Researcher: The binder covers a largely helical surface of a DUF4065 domain-containing protein from Eubacteriales, where hydrophobic side chains lie among lysines and glutamates.

The target's sequence is MYDVINLSEYIITKCIKENHLINSMQLQYILYYIQKAFLIEKDKLAFLDDIRVKAWGPAISSVYDRYCGYGTMPIFFSPAKYNVAKEDKQLIDSIIESKRVLTPWDLAEELRRKDKVWKQIYKKGSGLFNKKIPVSLLKTTGGRNIWNIN

The starting binder, a nanobody numbered sequentially rather than by an antibody scheme, is QVQLVESGGGLVQAGGSLRLSCAASRRTLSSYSMAWFRQAPGKEREFVAKILPGSGYTTYGDSVKGRFTISRDNAEYLVYLQMDSLKPEDTAVYYCAAVLGITLENPEEYYEYWGQGTQVTVSS

Folding the sequences together gives this model.
């Protein structure tokens, strides 16, 4: 389990080093997918911070506060001091590499089309706006309307 | 569109080994999550193994964990399923499946492209 800012700086450092910069919105999406992946593949949390539903996508408040000064510009600086555990690196890196090539618009569209939590948000309107996404919903692997099950 | 072709199926004795291959007809598989599923007669299609794009994180179904290995070739044109210590209950049609990017769930509905399948028969 990681401090979410340390994980964010790992992600940013990897993207800078590999000459594929990301912005704050892409970072939020990547963190969303990492948390979901940890719950599905490892049955544990990557970080403790809540992921909330915003009109523009998933949001972690502390990550927004840390990087909002970049606006829509790529994040081009990180102290590069943070590492992930050896057993987690392959999963985390796969997600970073797959998602950083998508624009914030592409990532939002992917969530709308493929992600069960976000399909429900777009289908039902804003009833879920500003709510914490429950861990149980992030773990769901079935094809049913997740919010109706609970 | 992606057209997938499996190969390497056949008849093998229990305890033996077999390697399946999956190729896209017109492109590399480097940006795709790739999976193997199998379907035995009278049963539902079952997840076998998955490999994510990029660094290549792998996941296995419980019934094959420790015996099967999914991998990509160095050029990322092929995805393999190495099947060791085969049992009669591994007898099935094996399907290669693909989706662009990462899929985190294992249900078959998340995969967009499917091969026609290759028969694996394990004699007792």
């Amino acid at each position: 389990m990681y401090d979410v800012i340390n994980l964010s700086e790992y992600i940013i450092t990897k993207c800078i080093k590999e000459n594929h910069l990301i912005n704050s919105m892409q970072l939020q999406y990547i963190l969303y997918y990492i948390q979901k992946a940890f719950l599905i593949e490892k049955d544990k949390l990557a970080f403790l911070d809540d992921i909330r539903v915003k009109a523009w996508g998933p949001a972690i408040s502390s990550v927004y506060d840390r990087y909002c000064g970049y606006g829509t510009m790529p994040i081009f600086f990180s102290p590069a001091k943070y590492n992930v555990a050896k057993e987690d690196k392959q999963l985390i890196d796969s997600i970073i590499e797959s998602k950083r090539v998508l624009t914030p618009w592409d990532l939002a569209e992917e969530l709308r089309r493929k992600d069960k939590v976000w399909k429900q948000i777009y289908k039902k309107g804003s009833g879920l706006f500003n709510k914490k996404i429950p861990v149980s919903l992030l773990k769901t692997t079935g094809g049913r309307n997740i919010w109706n099950i609970n | 569109q992606v057209q997938l072709v499996e190969s390497g199926g056949g008849l093998v004795q229990a305890g033996g080994s077999l390697r399946l291959s999956c190729a896209a007809s017109r492109r590399t598989l480097s940006s795709y999550s790739m999976a193997w599923f199998r379907q035995a007669p009278g049963k539902e299609r079952e997840f076998v193994a998955k490999i994510l794009p990029g660094s290549g994180y792998t996941t296995y179904g419980d019934s094959v964990k420790g015996r099967f290995t999914i991998s990509r070739d160095n050029a990322e044109y092929l995805v393999y399923l190495q099947m060791d210590s085969l049992k009669p209950e591994d007898t099935a049609v094996y399907y290669c499946a693909a989706v662009l990017g990462i899929t985190l769930e294992n249900p078959e509905e998340y995969y967009e492209y499917w091969g026609q399948g290759t028969q694996v028969t394990v004699s007792s």

How do they meet?

Modeller: The binder's CDR2 loop lies against target E41 and the helix around S94, while CDR3 reaches target K36, A37, I95 and S98. All structures and effects on binding here come from computational prediction, not laboratory measurement.

Researcher: What about Y57F+E112Y? In CDR2, Y57 rests against target E41, Q90 and L91; E112 in CDR3 has no steady partner.

Modeller: Predicted affinity falls, and the mutant cannot be placed reliably. The tyrosine hydroxyl may suit those partly polar neighbours, though E112Y could also be responsible.

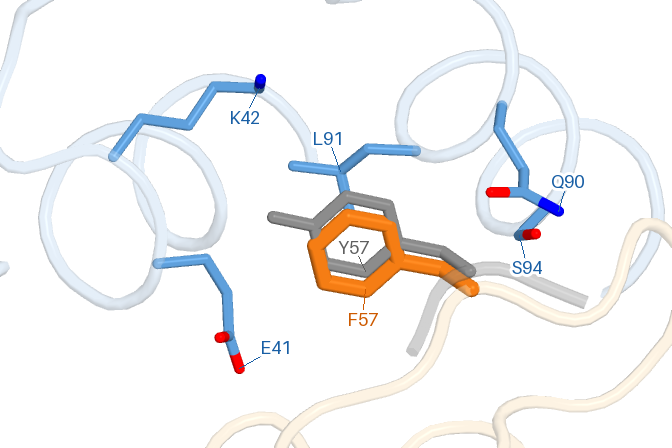
Y57F near target E41, Q90 and L91, with the old side chain gray, the new one orange and target residues blue. The close-ups each come from a single predicted structure, whose polar contacts are dashed; the description keeps to bonds found in a majority of the models.

Researcher: And L29I+S31T, at CDR1 positions without lasting target contacts?

Modeller: Predicted affinity is about level. Neither new residue engages the target, which probably explains it. The starting design remains the current lead.

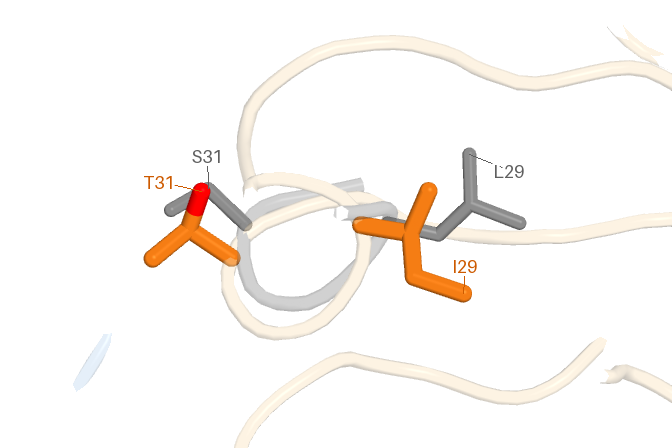
L29I+S31T, with no target residue close enough to draw.

Researcher: S55Q+Y57N replaces that tyrosine along with S55, which hydrogen-bonds to target Q90, S94 and E97. What happens?

Modeller: Predicted affinity falls sharply, with no dependable pose. Glutamine may crowd the helix, and asparagine probably cannot replace the ring's packing.

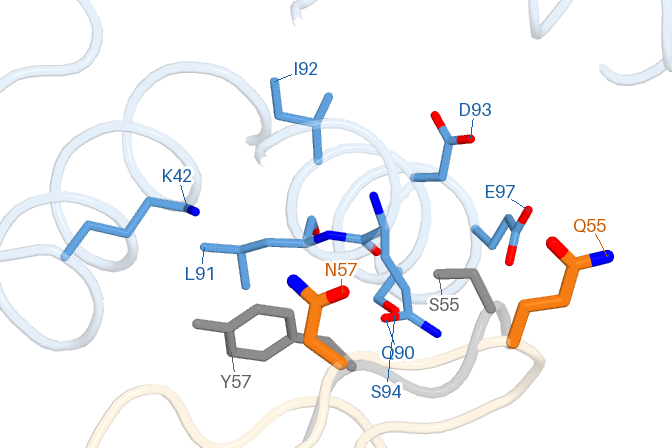
S55Q+Y57N laid onto the earlier pose, near target Q90, L91 and S94.

Researcher: S55A+I102L changes the same serine, and I102 in CDR3, which touches target S94, I95 and S98.

Modeller: Predicted affinity rises, making this the current lead. A55 keeps backbone hydrogen bonds to target Q90 and E97 and nestles against D93 and S94. L102 meets target I95, S98 and K99. Binder Y57 adds a backbone bond to target S94, and binder L104 reaches target I40. A closer fit seems likely, but neither edit can be credited alone.

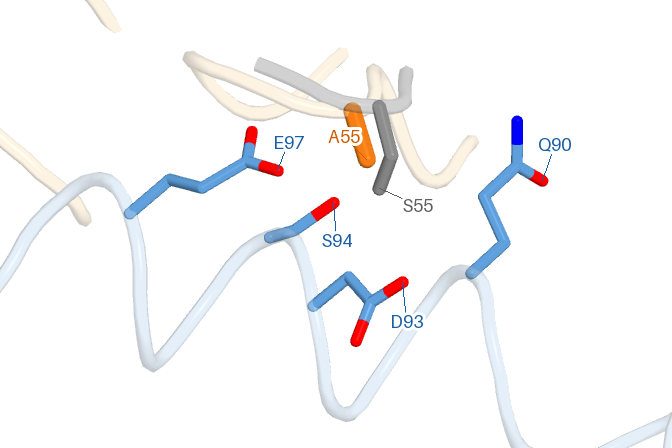
S55A beside target Q90, D93, S94 and E97.

Researcher: How does Y57G+L102W+Y110M fare? Y57 and L102 lie along that helix, and Y110 in CDR3 hydrogen-bonds to target K116.

Modeller: There is a large fall in predicted affinity, and the pose is uncertain. Glycine removes the ring's packing surface, while tryptophan may be too bulky for leucine's place.

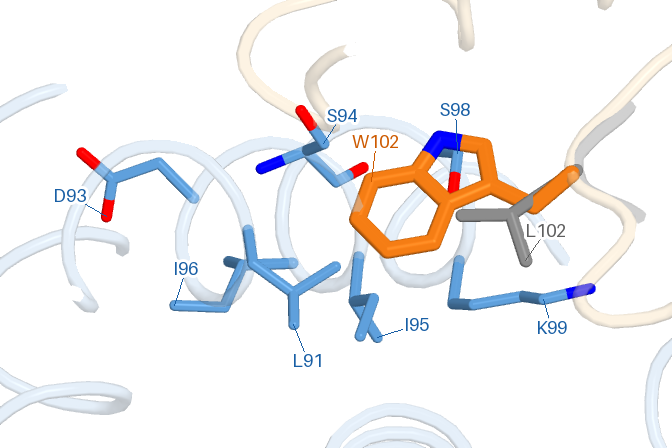
L102W laid onto the earlier pose, near target I95, S98 and K99.

Researcher: Consider G56Y+T58P in CDR2. G56 makes backbone hydrogen bonds to target Q90 and S94; T58 has no regular contact.

Modeller: Predicted affinity rises, and both edits enter the current lead. Y56 keeps those bonds, and P58 only grazes target Q90. Binder P53 now meets target S98, binder A55 trades its bond to target E97 for one to S94, and binder Y110 loses its bond to target K116. Proline might stiffen the loop helpfully, but the contacts give no clear explanation.

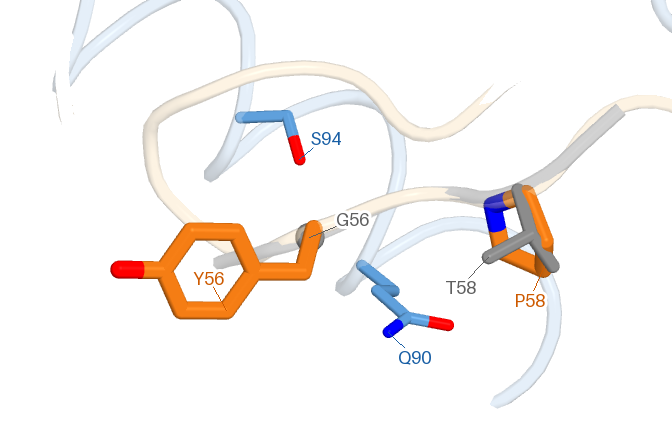
G56Y+T58P beside target Q90 and S94.

Researcher: What of Y57Q+L104K? Y57 still lies on target E41, Q90 and L91, and L104 in CDR3 on target K36 and A37.

Modeller: Predicted affinity falls steeply, leaving no trustworthy placement. The ring is gone, and a lysine near target K36 could add charge repulsion.

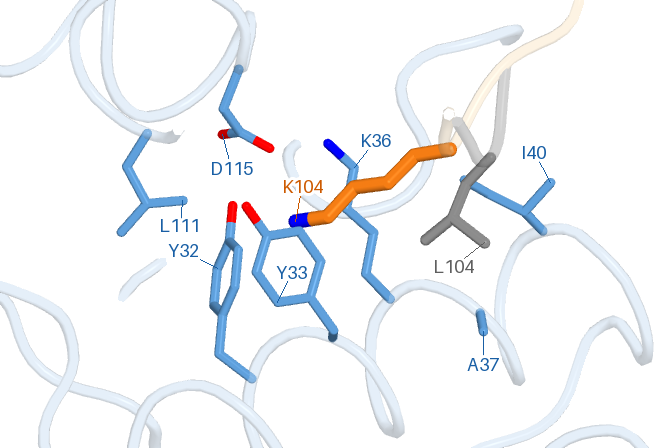
L104K laid onto the earlier pose, near target K36, A37 and I40.

Researcher: And A55K+Y57Q+P107W? Besides the tyrosine, it changes A55, against target D93 and S94, and P107 in CDR3, which brushes target K116.

Modeller: Predicted affinity falls a long way, and the binding geometry is unresolved. Despite acidic target residues nearby, lysine may not fit at 55, though either other edit could also contribute.

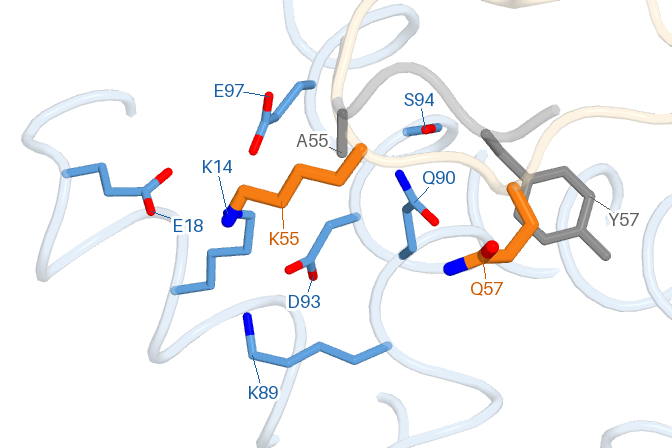
A55K+Y57Q laid onto the earlier pose, near target Q90, D93 and E97.

Researcher: L52Y+L102N replaces two leucines: L52 in CDR2 touches target S94, and L102 spans target I95, S98 and K99.

Modeller: Here predicted affinity falls. Y52 adds contact with target L91, and CDR3 picks up target Y33 and K114, but N102 makes only a backbone hydrogen bond to target K99. Losing hydrophobic cover over target I95 plausibly outweighs the gains.

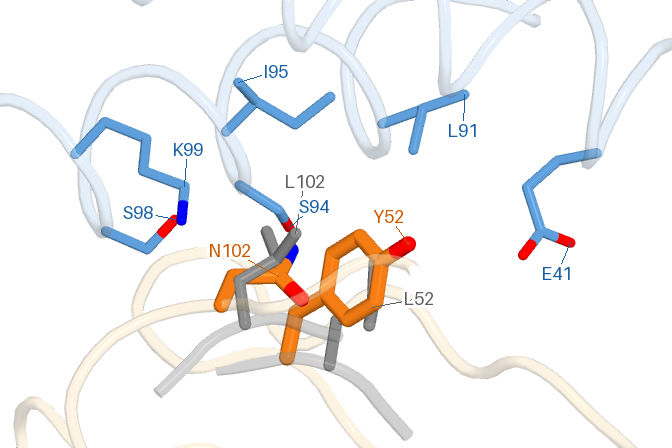
L52Y+L102N near target L91, S94, I95 and K99.

Researcher: What about A55I+L102G+E105Y? A55 and L102 sit on the helix, and E105 in CDR3 forms a salt bridge with target K36.

Modeller: The fall in predicted affinity is large, and no convincing pose emerges. Crowding at 55, lost packing at 102 and the missing charge are all possible causes.

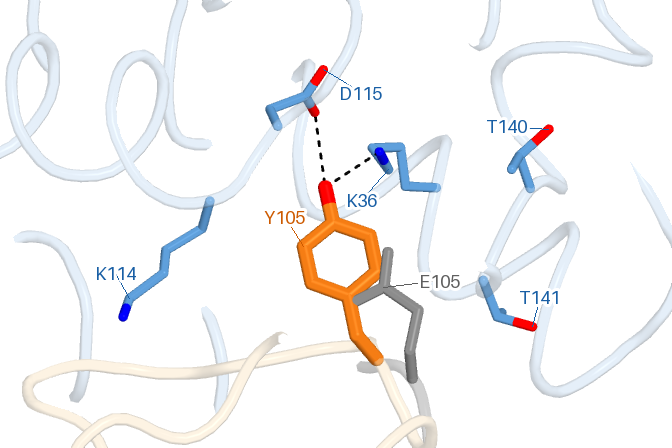
E105Y near target K36, K114, D115 and T141.

Researcher: Take S31R+Y56G+L100N. S31 in CDR1 has no stable contact, Y56 has backbone bonds to target Q90 and S94, and L100 in CDR3 skims target K114.

Modeller: Predicted affinity rises, so this becomes the current lead. R31 lies against target V101, and N100 makes a backbone hydrogen bond to target K114. The restored G56 keeps its bonds, suggesting the tyrosine side chain was dispensable, and binder A55 switches its bond from target S94 back to E97. The wider footprint may help, though the edits' shares are unknown.

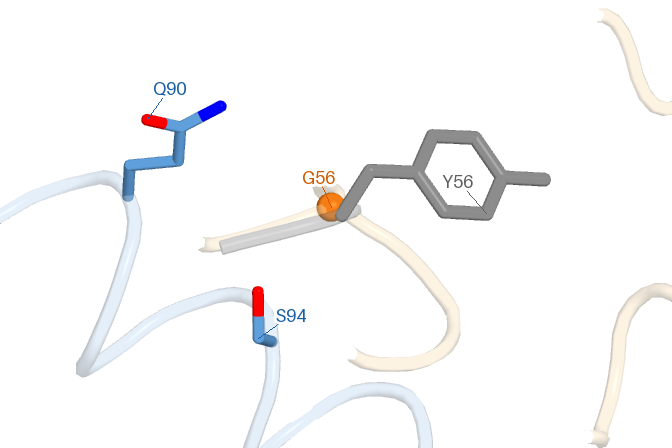
Y56G beside target Q90 and S94.

Researcher: And A55N+L104M? A55 sits against target D93 and S94, while L104 now covers target K36, A37 and I40.

Modeller: Predicted affinity falls heavily. N55 bonds to target Q90 but loses D93 and E97, and M104 retains only target A37. Binder L52 and G56 lose their links to target S94, so the larger residue at 55 may displace CDR2.

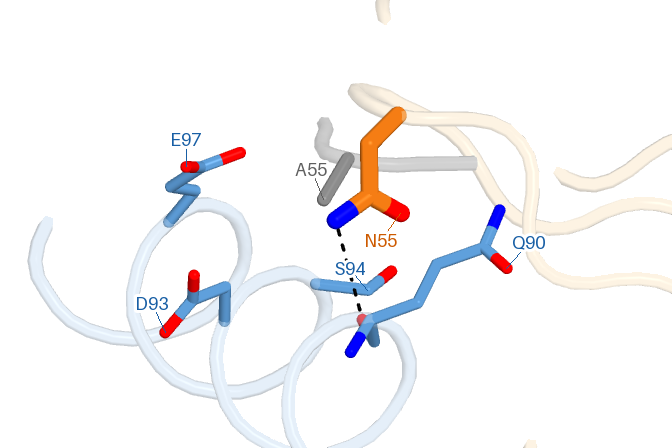
A55N beside target Q90, D93, S94 and E97.

Researcher: How about A55V+G56A? Both old residues make backbone bonds to target Q90, with A55 also bonding to target E97 and G56 to target S94.

Modeller: Predicted affinity falls sharply. V55 still touches the helix, but the bonds to target E97 and S94 disappear, as does packing by binder L52 and P53. Even a little added bulk may unseat this turn. Since 56 tolerated tyrosine, valine is the likelier cause.

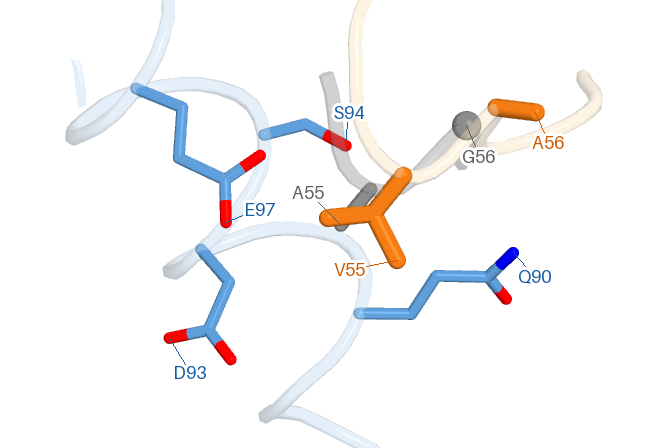
A55V+G56A beside target Q90, D93, S94 and E97.

Researcher: P53H+L102N changes the CDR2 proline on target S98 and the leucine over target I95, S98 and K99. What follows?

Modeller: A steep fall in predicted affinity. H53 still meets target S98, but N102 again offers only a backbone bond to target K99, and binder K50 loses its salt bridge to target E41. Both mutants carrying N102 fare worse, suggesting a need for hydrophobic packing, though neither isolates it.

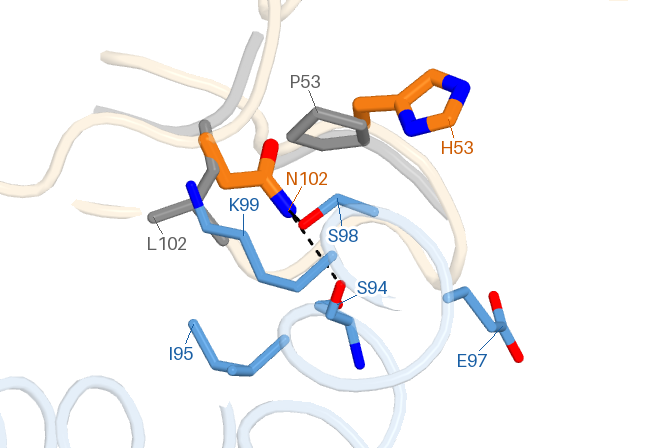
P53H+L102N near target I95, S98 and K99.

Researcher: What about T28S+S33T+E108R, at CDR1 and CDR3 positions lacking steady contacts?

Modeller: Predicted affinity hardly moves, and the edits are not kept. The new residues also stay unengaged. Binder R31 loses target V101, hinting that this contact matters little.

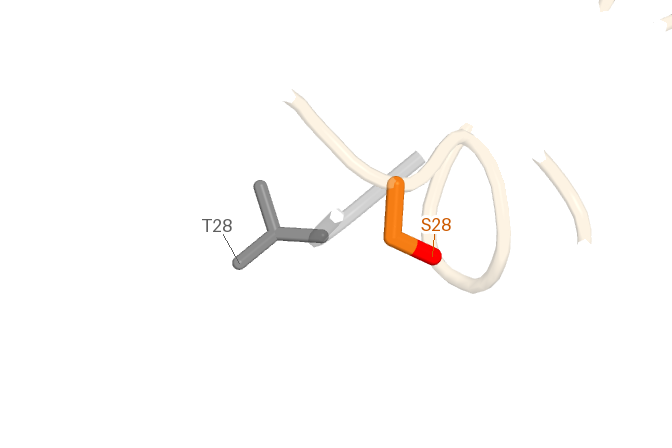
T28S, with no target residue close enough to draw.

Researcher: Which design is best overall?

Modeller: The one carrying S31R+S55A+T58P+L100N+I102L. Its predicted affinity is far above the start's, and its interface is modelled with confidence.

Its sequence is QVQLVESGGGLVQAGGSLRLSCAASRRTLSRYSMAWFRQAPGKEREFVAKILPGAGYPTYGDSVKGRFTISRDNAEYLVYLQMDSLKPEDTAVYYCAAVNGLTLENPEEYYEYWGQGTQVTVSS

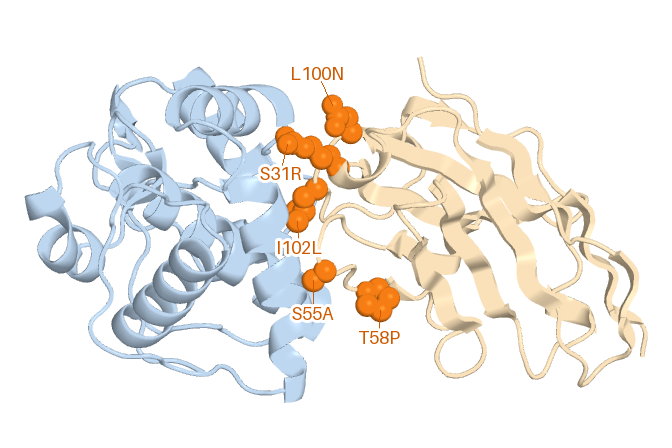
The final complex, target pale blue and binder pale orange, with side chains that differ from the start as orange spheres.

Researcher: What does this target want from a binder?

Modeller: The predictions favor a CDR2 turn close enough for backbone hydrogen bonds to target Q90, S94 and E97, with small alanine at 55; position 56 accepts glycine or tyrosine. Binder L52 and P53 rest on the same helix, binder Y57 covers target E41, Q90 and L91, and binder K50 and T59 give target E41 charged and polar partners. In CDR3, they favor leucines at 102 and 104, over target I95 and target A37 and I40 respectively.

They argue against bulkier residues at 55, replacing Y57 or L104, and polar, tiny or very large side chains at 102. Because those edits always come with others, each warning is an inference.